An antibody Fv against an alphaproteobacterial toxin

A glutamate marked this site, the last of three acidic residues bunched together in one loop. Nearby lay strands bearing small and branched nonpolar side chains, and further loops carrying aspartates. The target was a toxin from Alphaproteobacteria, possibly a single domain of it, and the binder was an antibody Fv.

The target sequence was: MPRFQLSREAQSDLDAIADYTLERWGKEQARIYIDALHGRLTELAHQPLLGRKRDEVAEGLLCFPFESHVVFYALADFGIAVVRVLHKRQDPFRHID

The starting antibody was: VH: QLQLQESGPGLVKPSETLTLTCTVSGGSVSNSFVSLVWIRQPPGKGLEWIGHILFGIVISYNPSLKSRVTVSVDTSKNQFSLKLNSVAATDTALYYCARIRTILGKQKSAIWGQGTLVTVSS VL: QSALTQPASVSGSPGQSITISCTGTSSDIEDYDFVSWYQQHPGKAPELMIYKVSNRPSGVSDRFSGSKSGNTASLTISGLQAEDEADYYCSSRVRNLTQVFGGGTKLTVL

Predicted structure:
Amino acid sequence: MPRFQLSREAQSDLDAIADYTLERWGKEQARIYIDALHGRLTELAHQPLLGRKRDEVAEGLLCFPFESHVVFYALADFGIAVVRVLHKRQDPFRHID
Amino acid sequence: QLQLQESGPGLVKPSETLTLTCTVSGGSVSNSFVSLVWIRQPPGKGLEWIGHILFGIVISYNPSLKSRVTVSVDTSKNQFSLKLNSVAATDTALYYCARIRTILGKQKSAIWGQGTLVTVSS
Amino acid sequence: QSALTQPASVSGSPGQSITISCTGTSSDIEDYDFVSWYQQHPGKAPELMIYKVSNRPSGVSDRFSGSKSGNTASLTISGLQAEDEADYYCSSRVRNLTQVFGGGTKLTVL
């Protein structure tokens, strides 16, 4: 069964999203957003070619939008490897260097 | 400054397990846009890719070695390692570790260790 | 099978241009733009000269250039110099995010 795995930095990204959402909209909204994101990652693991290729960022990298964020991921034997989850306004150069 | 240093035994007996460690200083093994790579070069021969860790979590191996090889990362020590089971004389080689970093829209950098010679002999 | 074929050796005189070819046995070079070229002097670790077919890392001379046509990548060295004498390896991504090196080409500067 295809699954997603989070990189160490992607886990930190999700933790930061949860913290931000908690501070701004409260615990229930944070839970809803993170659960929806996890559900979308599960769907993406089952249909990994839905994303757009981003080989100019890194070889084998793909991206897929989710609400205010962009999921950066790669194909793996187990399904998908989630590399980063960045806000749409974040500068991708800072996260690559 | 970023440096990589291979360490491990120089001599391993046939059928035993080779373990090599690459210590990274001046950079992190946990950066998602860093590839951690093991390569070897038998004496007088060309380079052979052994395996790598991409994006911190995608591990791939050379198909000819896949049944015997494991690559792993220890983020607390800023190290990554190679384990090669059931070695034979044909595993005698100079072993390199490498760290490859991708920079969006500009350039890719690759830093290699000096290499460590491993001889498989009785 | 996923293999990269290079000539065993090439030679040239100082000031000339030479080209080293790298041809895939599968369509990996044609399908992916992830060909890299490495230079290795005796007793030293390889150095990256070209990545993504034609890009040079910082500090690499513009005498080195890369290209591909179909399933063959090429490294061209113009204005050949004595220090260019080395072994050269192409490398490419293949299926399942694995990689392969070519067999290597020994460049002799006459």
């Amino acid at each position: 069964m295809p699954r997603f795995q989070l990189s160490r930095e992607a886990q930190s990204d999700l933790d930061a999203i949860a913290d931000y959402t908690l501070e701004r909209w409260g615990k229930e909204q944070a839970r809803i957003y993170i659960d929806a994101l996890h559900g979308r990652l599960t769907e993406l693991a089952h249909q990994p070619l839905l994303g757009r290729k981003r080989d100019e960022v890194a070889e084998g990298l793909l991206c897929f939008p989710f609400e205010s964020h962009v999921v950066f991921y790669a194909l793996a034997d187990f399904g998908i490897a989630v590399v980063r989850v960045l806000h749409k306004r974040q500068d991708p150069f800072r996260h690559i260097d | 400054q970023l440096q990589l240093q291979e360490s491990g035994p120089g001599l391993v007996k046939p059928s035993e397990t080779l373990t090599l460690t690459c210590t990274v200083s001046g950079g992190s093994v946990s950066n998602s846009f860093v590839s951690l790579v093991w390569i070897r070069q038998p004496p007088g021969k060309g380079l052979e890719w052994i395996g790598h860790i991409l994006f911190g979590i995608v591990i791939s191996y050379n198909p000819s070695l896949k049944s015997r090889v494991t690559v792993s990362v220890d983020t607390s020590k800023n190290q990554f390692s190679l384990k090669l089971n059931s070695v034979a004389a044909t595993d005698t080689a100079l072993y390199y570790c490498a760290r490859i970093r991708t920079i969006l829209g500009k350039q890719k950098s690759a830093i290699w260790g000096q290499g460590t010679l491993v001889t498989v002999s009785s | 099978q996923s293999a990269l074929t290079q000539p065993a050796s090439v030679s040239g005189s100082p000031g000339q241009s030479i080209t080293i070819s790298c041809t895939g046995t599968s369509s990996d070079i044609e399908d992916y733009d992830f060909v890299s070229w490495y230079q290795q002097h005796p007793g030293k670790a390889p150095e990256l000269m070209i990545y993504k077919v034609s890009n040079r890392p910082s500090g690499v001379s513009d005498r080195f250039s890369g290209s591909k046509s179909g399933n063959t990548a090429s490294l061209t060295i113009s204005g050949l110099q004595a220090e260019d004498e080395a072994d050269y390896y192409c490398s490419s991504r293949v299926r399942n995010l694995t990689q392969v090196f070519g067999g290597g080409t020994k460049l002799t500067v006459l």

Nothing here was measured: the structures were predicted, and each effect reflected a computed assessment of the modelled interface. Residues were numbered sequentially along each chain, with no antibody numbering scheme, and that glutamate was the target's Glu59. Each candidate carried one replacement in the parent sequence, meaning the best design up to that point, and was compared with it.

The first candidate changed light-chain Phe34 to Met in CDR-L1, where the ring lay against the target's Asp55 and Glu59. This was expected to reduce affinity sharply. No reliable binding arrangement emerged, so the methionine's contacts could not be read. A flat, rigid ring may have supported the acidic loop in a way that a flexible chain could not. Phenylalanine stayed.

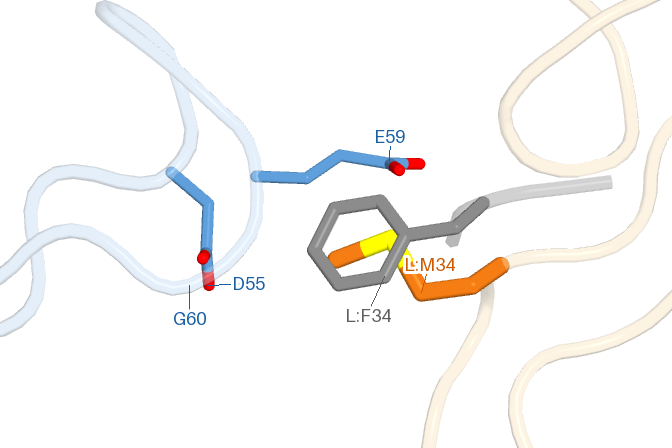
Light-chain Phe34 to Met, with the old side chain in gray, the new one in orange, and target Asp55, Glu59 and Gly60 in blue. Each close-up shows one of several predicted models, with close polar atoms joined by dashes; the text goes by what most predictions agree on, which may be fewer bonds.

In CDR-H3, heavy-chain Ile103 to Asn replaced a residue that only grazed the target's Ile96. The replacement was expected to enhance affinity, and it entered the parent sequence. Asparagine hydrogen-bonded to the backbone of target Ile96 and rested against that residue and Asp97, while heavy-chain Arg101 gained a salt bridge to the same aspartate. An amide can pair with exposed backbone where a hydrocarbon cannot, and these gains probably outweighed the contacts lost at target Leu6 and Ser7.

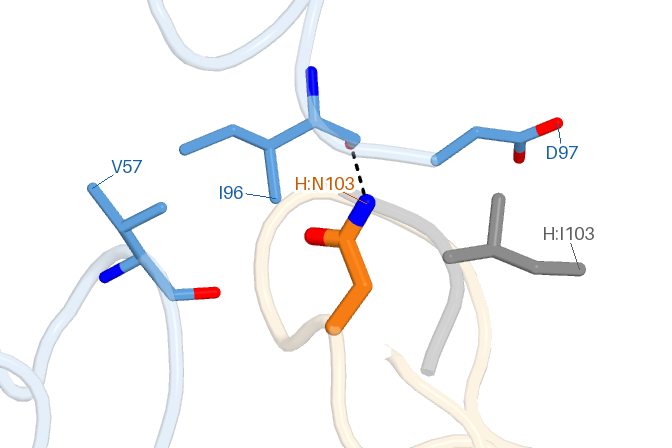
Heavy-chain Ile103 to Asn near target Val57, Ile96 and Asp97, with the old binder laid onto the new pose.

Next door came heavy-chain Thr102 to Ile. The threonine had brushed the target's Val57, Ala58 and Glu59. Expected affinity was essentially unchanged, and the parent sequence stood. Isoleucine made the same faint contacts, suggesting that the threonine's hydroxyl had contributed little.

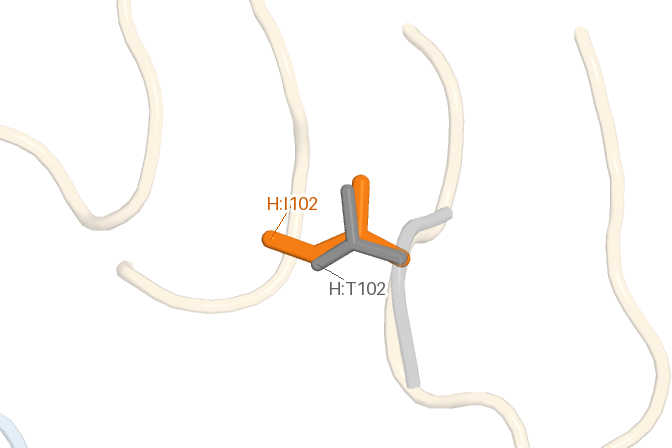
Heavy-chain Thr102 to Ile, with no target residue close enough to be drawn.

Heavy-chain Arg101 to Leu altered the CDR-H3 residue that formed the salt bridge with target Asp97. The prediction was for reduced affinity, so arginine was retained. Leucine found no lasting contact, and heavy-chain Asn103 lost its hydrogen bond to the backbone of target Ile96. The long, positive side chain seemed both to answer the aspartate's charge and to hold its own loop in position.

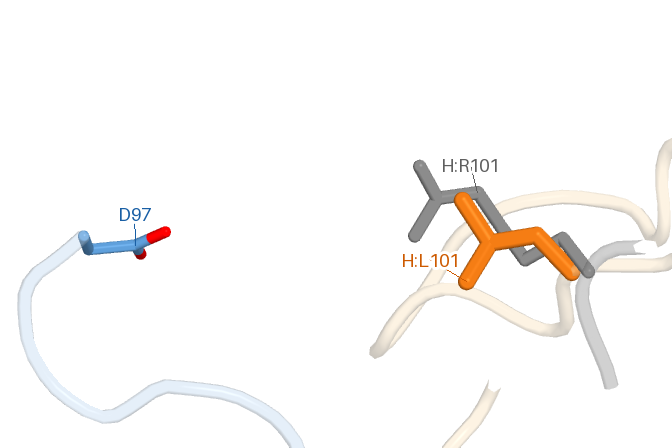
Heavy-chain Arg101 to Leu, beside target Asp97.

In CDR-H2, heavy-chain Phe55 to Leu changed a residue seated on a nonpolar patch, the target's Ala58, Leu61, Ala74 and Val83. A large reduction in affinity was expected, and the candidate was set aside. The antibody could no longer be placed on the target with confidence. Hydrophobicity alone was apparently insufficient, perhaps because leucine lacked the breadth of the ring.

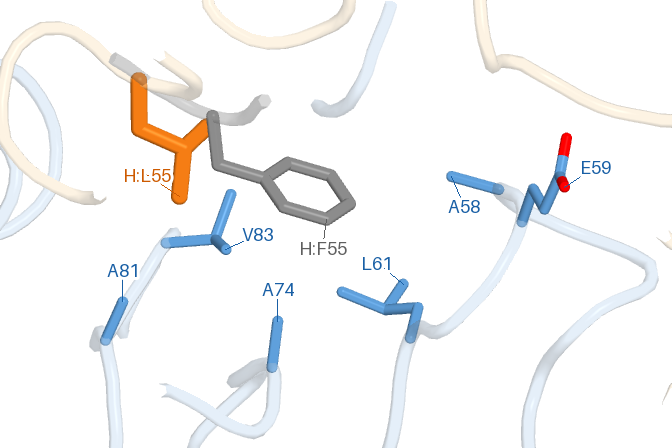
Heavy-chain Phe55 to Leu, among target Ala58, Glu59, Leu61, Ala74, Ala81 and Val83.

Farther along CDR-H2, heavy-chain Ile59 to Leu moved a branch point in a side chain that scarcely reached target Asp77. This candidate was expected to enhance affinity and became the parent sequence. Leucine settled against target Ala76, and its backbone hydrogen-bonded to that of target Asp77. The aspartate also gained a hydrogen bond from the backbone of heavy-chain Tyr61 and a salt bridge with heavy-chain Lys66. Heavy-chain Ile57 reached target Phe78, although heavy-chain Phe55 gave up some packing. Moving the branch away from the main chain plausibly let the two backbones approach.

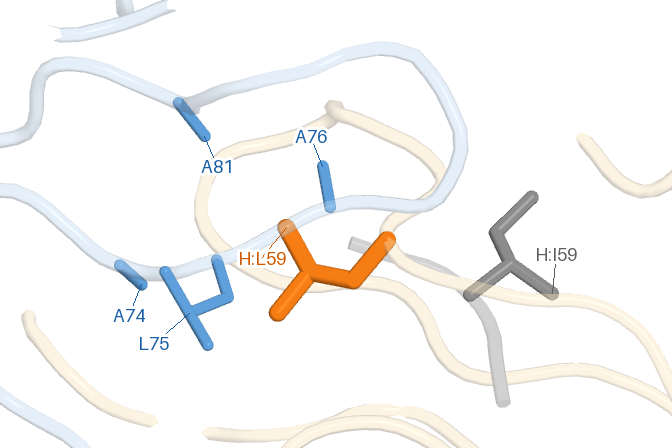
Heavy-chain Ile59 to Leu, with target Ala74, Leu75, Ala76 and Ala81.

The adjacent replacement was heavy-chain Ser60 to Pro, at a residue in marginal contact with target Asp77. Predicted affinity fell steeply, and serine remained. There was no trustworthy pose to inspect. Proline restricts the backbone and takes up more room beside it, so it may have distorted the stretch between heavy-chain Leu59 and Tyr61.

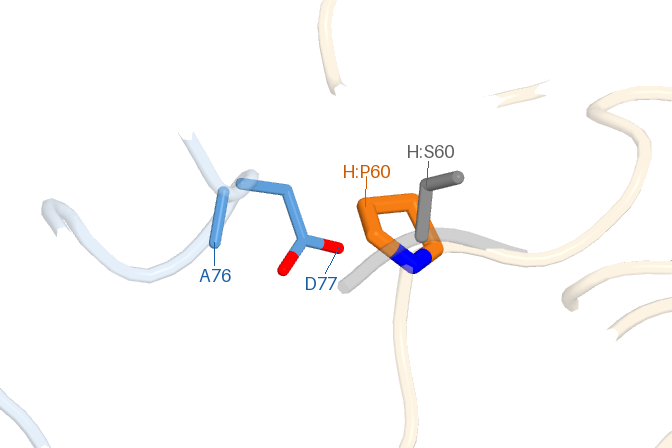
Heavy-chain Ser60 to Pro, near target Ala76 and Asp77.

In CDR-L3, light-chain Thr98 to Phe put a ring where there had been no consistent contact with the target. Enhanced affinity was expected, and the replacement was carried forward. The phenylalanine itself only skimmed target Asp77. Elsewhere, the backbone of heavy-chain Ser30 bonded to target Arg8, light-chain Asp31 and Tyr32 engaged target Lys53, and heavy-chain Phe33 left target Ala58. The ring's own contact hardly explained the gain, though its bulk may have adjusted how the antibody sat.

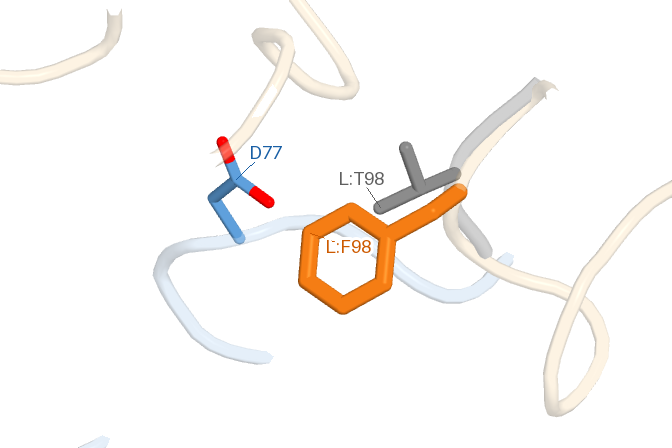
Light-chain Thr98 to Phe, beside target Asp77.

Light-chain Asn96 to Glu, in the same loop, replaced an amide that hydrogen-bonded to the backbone of target Gly60 and lay against that glycine and Leu75. It was expected to reduce affinity and was not adopted. Glutamate kept only the contact with target Leu75, and the losses elsewhere included the bond from light-chain Arg93 to the backbone of target Glu59. A short, neutral amide probably suited this backbone better than a longer, charged group.

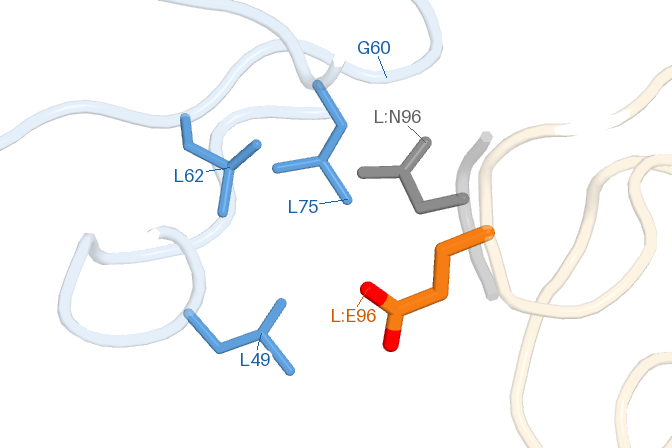
Light-chain Asn96 to Glu, among target Leu49, Gly60, Leu62 and Leu75.

Another candidate changed heavy-chain Asn103 to Asp. In the current parent sequence, this asparagine made just a glancing contact with target Val57. Affinity was expected to drop, so asparagine was kept. Aspartate had no stable partner, and heavy-chain Ser30 lost its bond to target Arg8. Since the two side chains were so alike in shape, a likely cause was the added negative charge near an acidic surface.

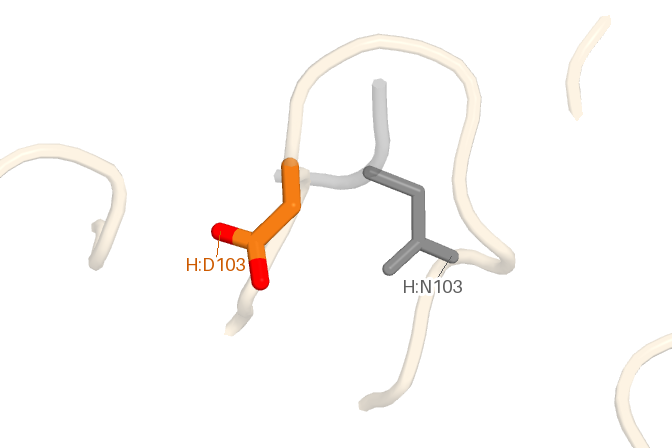
Heavy-chain Asn103 to Asp, with no target residue near enough to show.

Heavy-chain Ser60 to Ile returned to the serine at the edge of target Asp77. The replacement was expected to reduce affinity greatly, and the parent sequence was left alone. Isoleucine made no steady contact and the antibody shifted. Despite gains in CDR-H1, heavy-chain Leu59 lost its backbone pairing with target Asp77, and heavy-chain Ile57 parted from target Phe78. As with proline, bulk close to the main chain may have disturbed this segment.

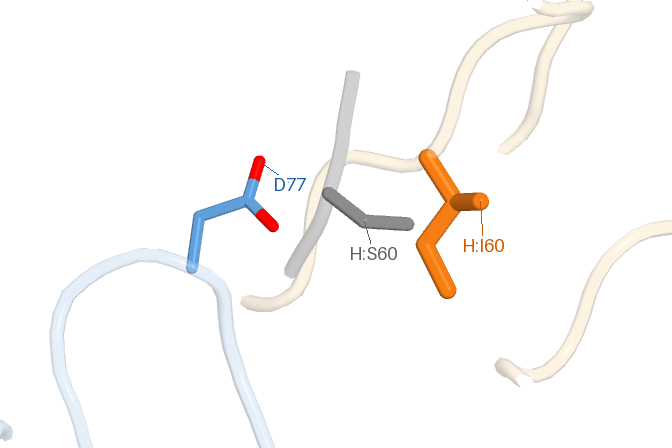
Heavy-chain Ser60 to Ile, beside target Asp77.

In CDR-L1, light-chain Asp33 to Asn removed a negative charge from a residue that lightly touched target Glu59. Reduced affinity was the prediction, and aspartate stayed. Asparagine touched the glutamate just as lightly, while heavy-chain Ser30 lost its bond to target Arg8 and heavy-chain Phe33 regained target Ala58. The local contacts did not explain why removing a like charge was unfavorable.

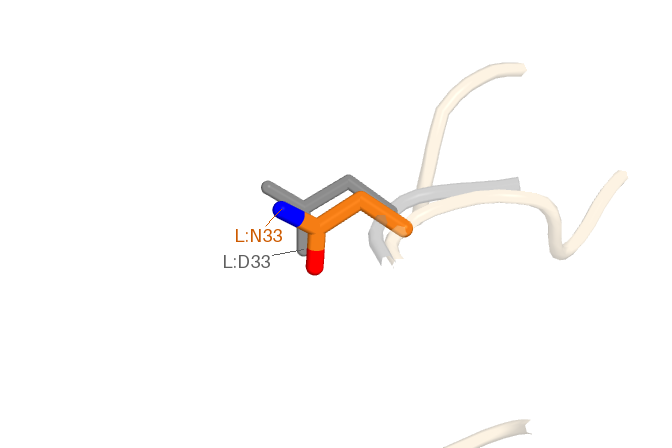
Light-chain Asp33 to Asn, with no target residue within drawing distance.

Light-chain Leu97 to Ser changed a CDR-L3 side chain nestled against the target's Leu75 and Ala76. This was expected to reduce affinity, and it went no further. Serine still met the alanine but no longer the leucine, and light-chain Tyr32 came away from target Lys53. A small polar group presumably could not cover this nonpolar surface, and new heavy-chain packing nearby did not appear to compensate.

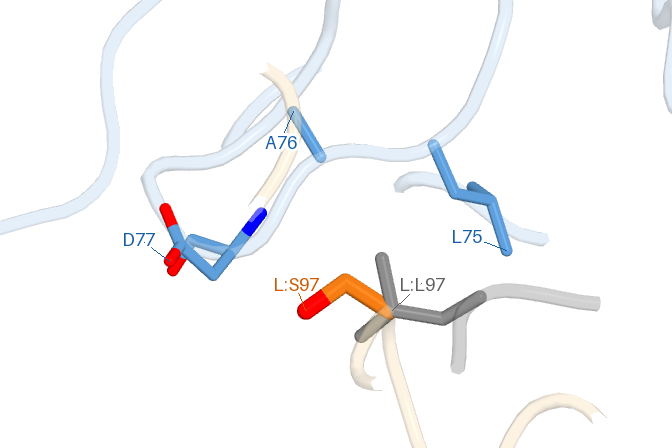
Light-chain Leu97 to Ser, with target Leu75, Ala76 and Asp77.

Light-chain Asn96 to Lys put a positive charge in place of the amide that bonded to target Gly60 and touched Leu75. Expected affinity was reduced, leaving asparagine in place. Lysine lost those contacts and sat near the like charge of target Lys53, and light-chain Arg93 again let go of the backbone of target Glu59. With both charges disfavored, the asparagine's size and hydrogen bond looked like the features that mattered.

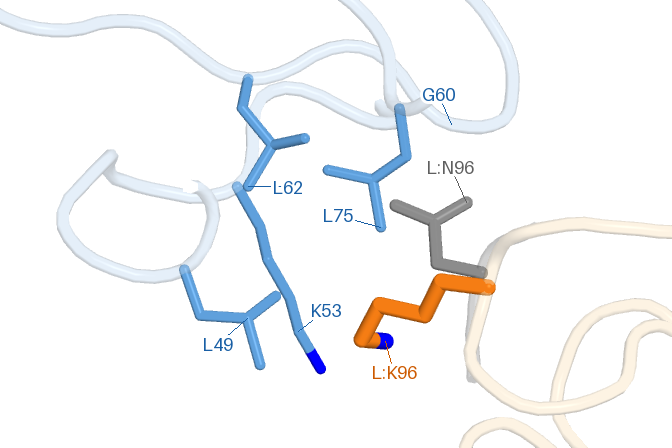
Light-chain Asn96 to Lys, among target Leu49, Lys53, Gly60, Leu62 and Leu75.

Heavy-chain Ser60 to Asn exchanged the hydroxyl that grazed target Asp77 for an amide. It was expected to reduce affinity, though less severely than proline or isoleucine, and was not kept. Asparagine grazed the same aspartate, so the contacts offered no explanation. Taken together, the three replacements suggested a preference for a small residue, with crowding next to the backbone tolerated least.

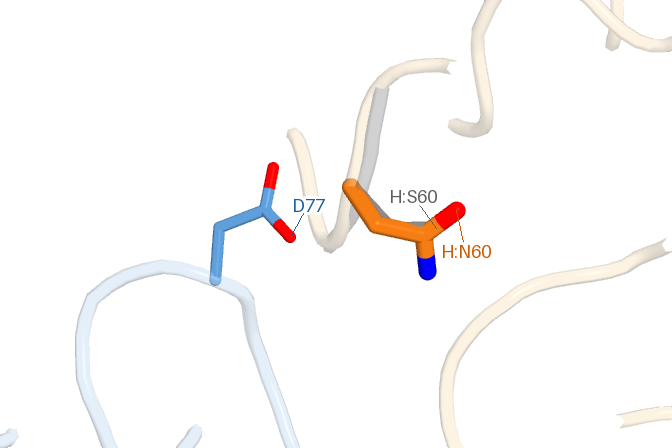
Heavy-chain Ser60 to Asn, beside target Asp77.

Heavy-chain Ile57 to Val shortened a CDR-H2 side chain lying against the target's Gln5, Ser7, Phe78 and Ala81. Little change in affinity was expected, and the parent sequence kept isoleucine. Of those partners, valine held only Gln5 and Phe78, but heavy-chain Phe55 and Leu59 picked up target Ala74 and Ala76, respectively. The neighbors may have made up for the missing carbon.

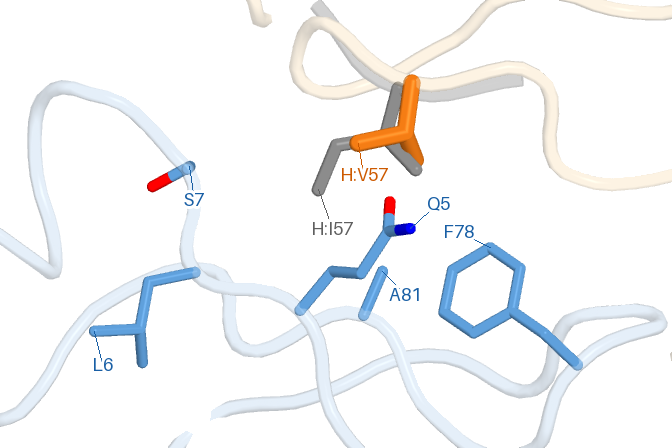
Heavy-chain Ile57 to Val, among target Gln5, Leu6, Ser7, Phe78 and Ala81.

Light-chain Phe98 to Glu replaced the ring that skimmed target Asp77. Affinity was predicted to decline, so the ring remained. Glutamate found no regular partner, and light-chain Arg93 and Asn96 lost their hydrogen bonds to the target backbone at Glu59 and Gly60. This fitted the idea that the ring helped position CDR-L3, although repulsion from target Asp77 could also have contributed.

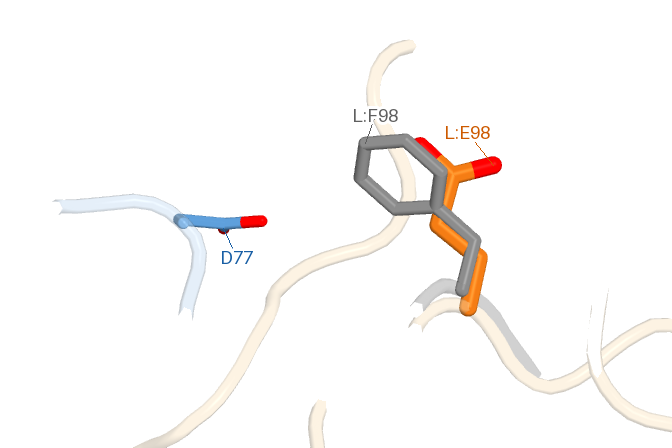
Light-chain Phe98 to Glu, beside target Asp77.

Heavy-chain Lys108 to Glu reversed the charge of the CDR-H3 residue that formed a salt bridge with target Glu59. The reversal was expected to reduce affinity, and lysine was retained. The new glutamate made no persistent contact with the target, most likely because an attraction to the acidic loop had become a repulsion.

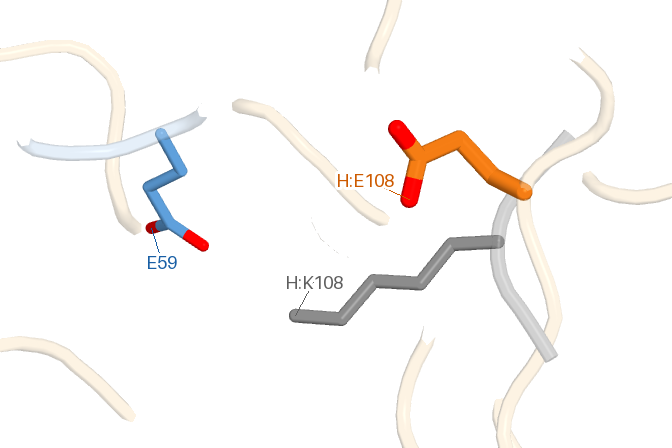
Heavy-chain Lys108 to Glu, beside target Glu59.

The best design in the series therefore combined heavy-chain Ile103 to Asn, heavy-chain Ile59 to Leu and light-chain Thr98 to Phe. Together they were expected to enhance affinity greatly over the starting antibody, and the interface was predicted with confidence.

Its sequence was: VH: QLQLQESGPGLVKPSETLTLTCTVSGGSVSNSFVSLVWIRQPPGKGLEWIGHILFGIVLSYNPSLKSRVTVSVDTSKNQFSLKLNSVAATDTALYYCARIRTNLGKQKSAIWGQGTLVTVSS VL: QSALTQPASVSGSPGQSITISCTGTSSDIEDYDFVSWYQQHPGKAPELMIYKVSNRPSGVSDRFSGSKSGNTASLTISGLQAEDEADYYCSSRVRNLFQVFGGGTKLTVL

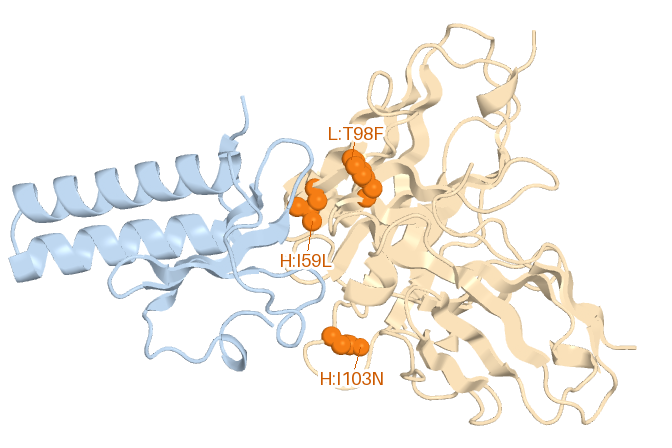
The whole final complex, with the target in pale blue, the binder in pale orange, and the side chains that differed from the start as orange spheres.

What, then, did this target want from a binder? The predictions favored positive side chains opposite its acids, with heavy-chain Arg101 at target Asp97 and heavy-chain Lys108 at target Glu59. They strongly favored aromatic rings at light-chain Phe34, against the acidic loop, and heavy-chain Phe55, against target Val83. Aliphatic side chains suited the neighboring surface, with light-chain Leu97 on target Leu75 and Ala76, and either isoleucine or valine at heavy-chain position 57.

The predictions also favored hydrogen bonds to the target's exposed backbone, through light-chain Asn96 at target Gly60 and the main chain of heavy-chain Leu59 at target Asp77. Several residues with little direct contact in the final model still mattered: a small serine at heavy-chain 60, a neutral amide at heavy-chain 103, an aspartate at light-chain 33 and a ring at light-chain 98. Heavy-chain 102 accepted threonine and isoleucine about equally.

The changes to avoid most, by these predictions, were trading light-chain Phe34 or heavy-chain Phe55 for a nonaromatic side chain, and putting proline or isoleucine at heavy-chain 60. New acidic residues were disfavored wherever they were tried. Yet a lysine at light-chain 96, near target Lys53, was disfavored too, so positive charge appeared useful only where an acidic partner or a backbone acceptor lay within reach.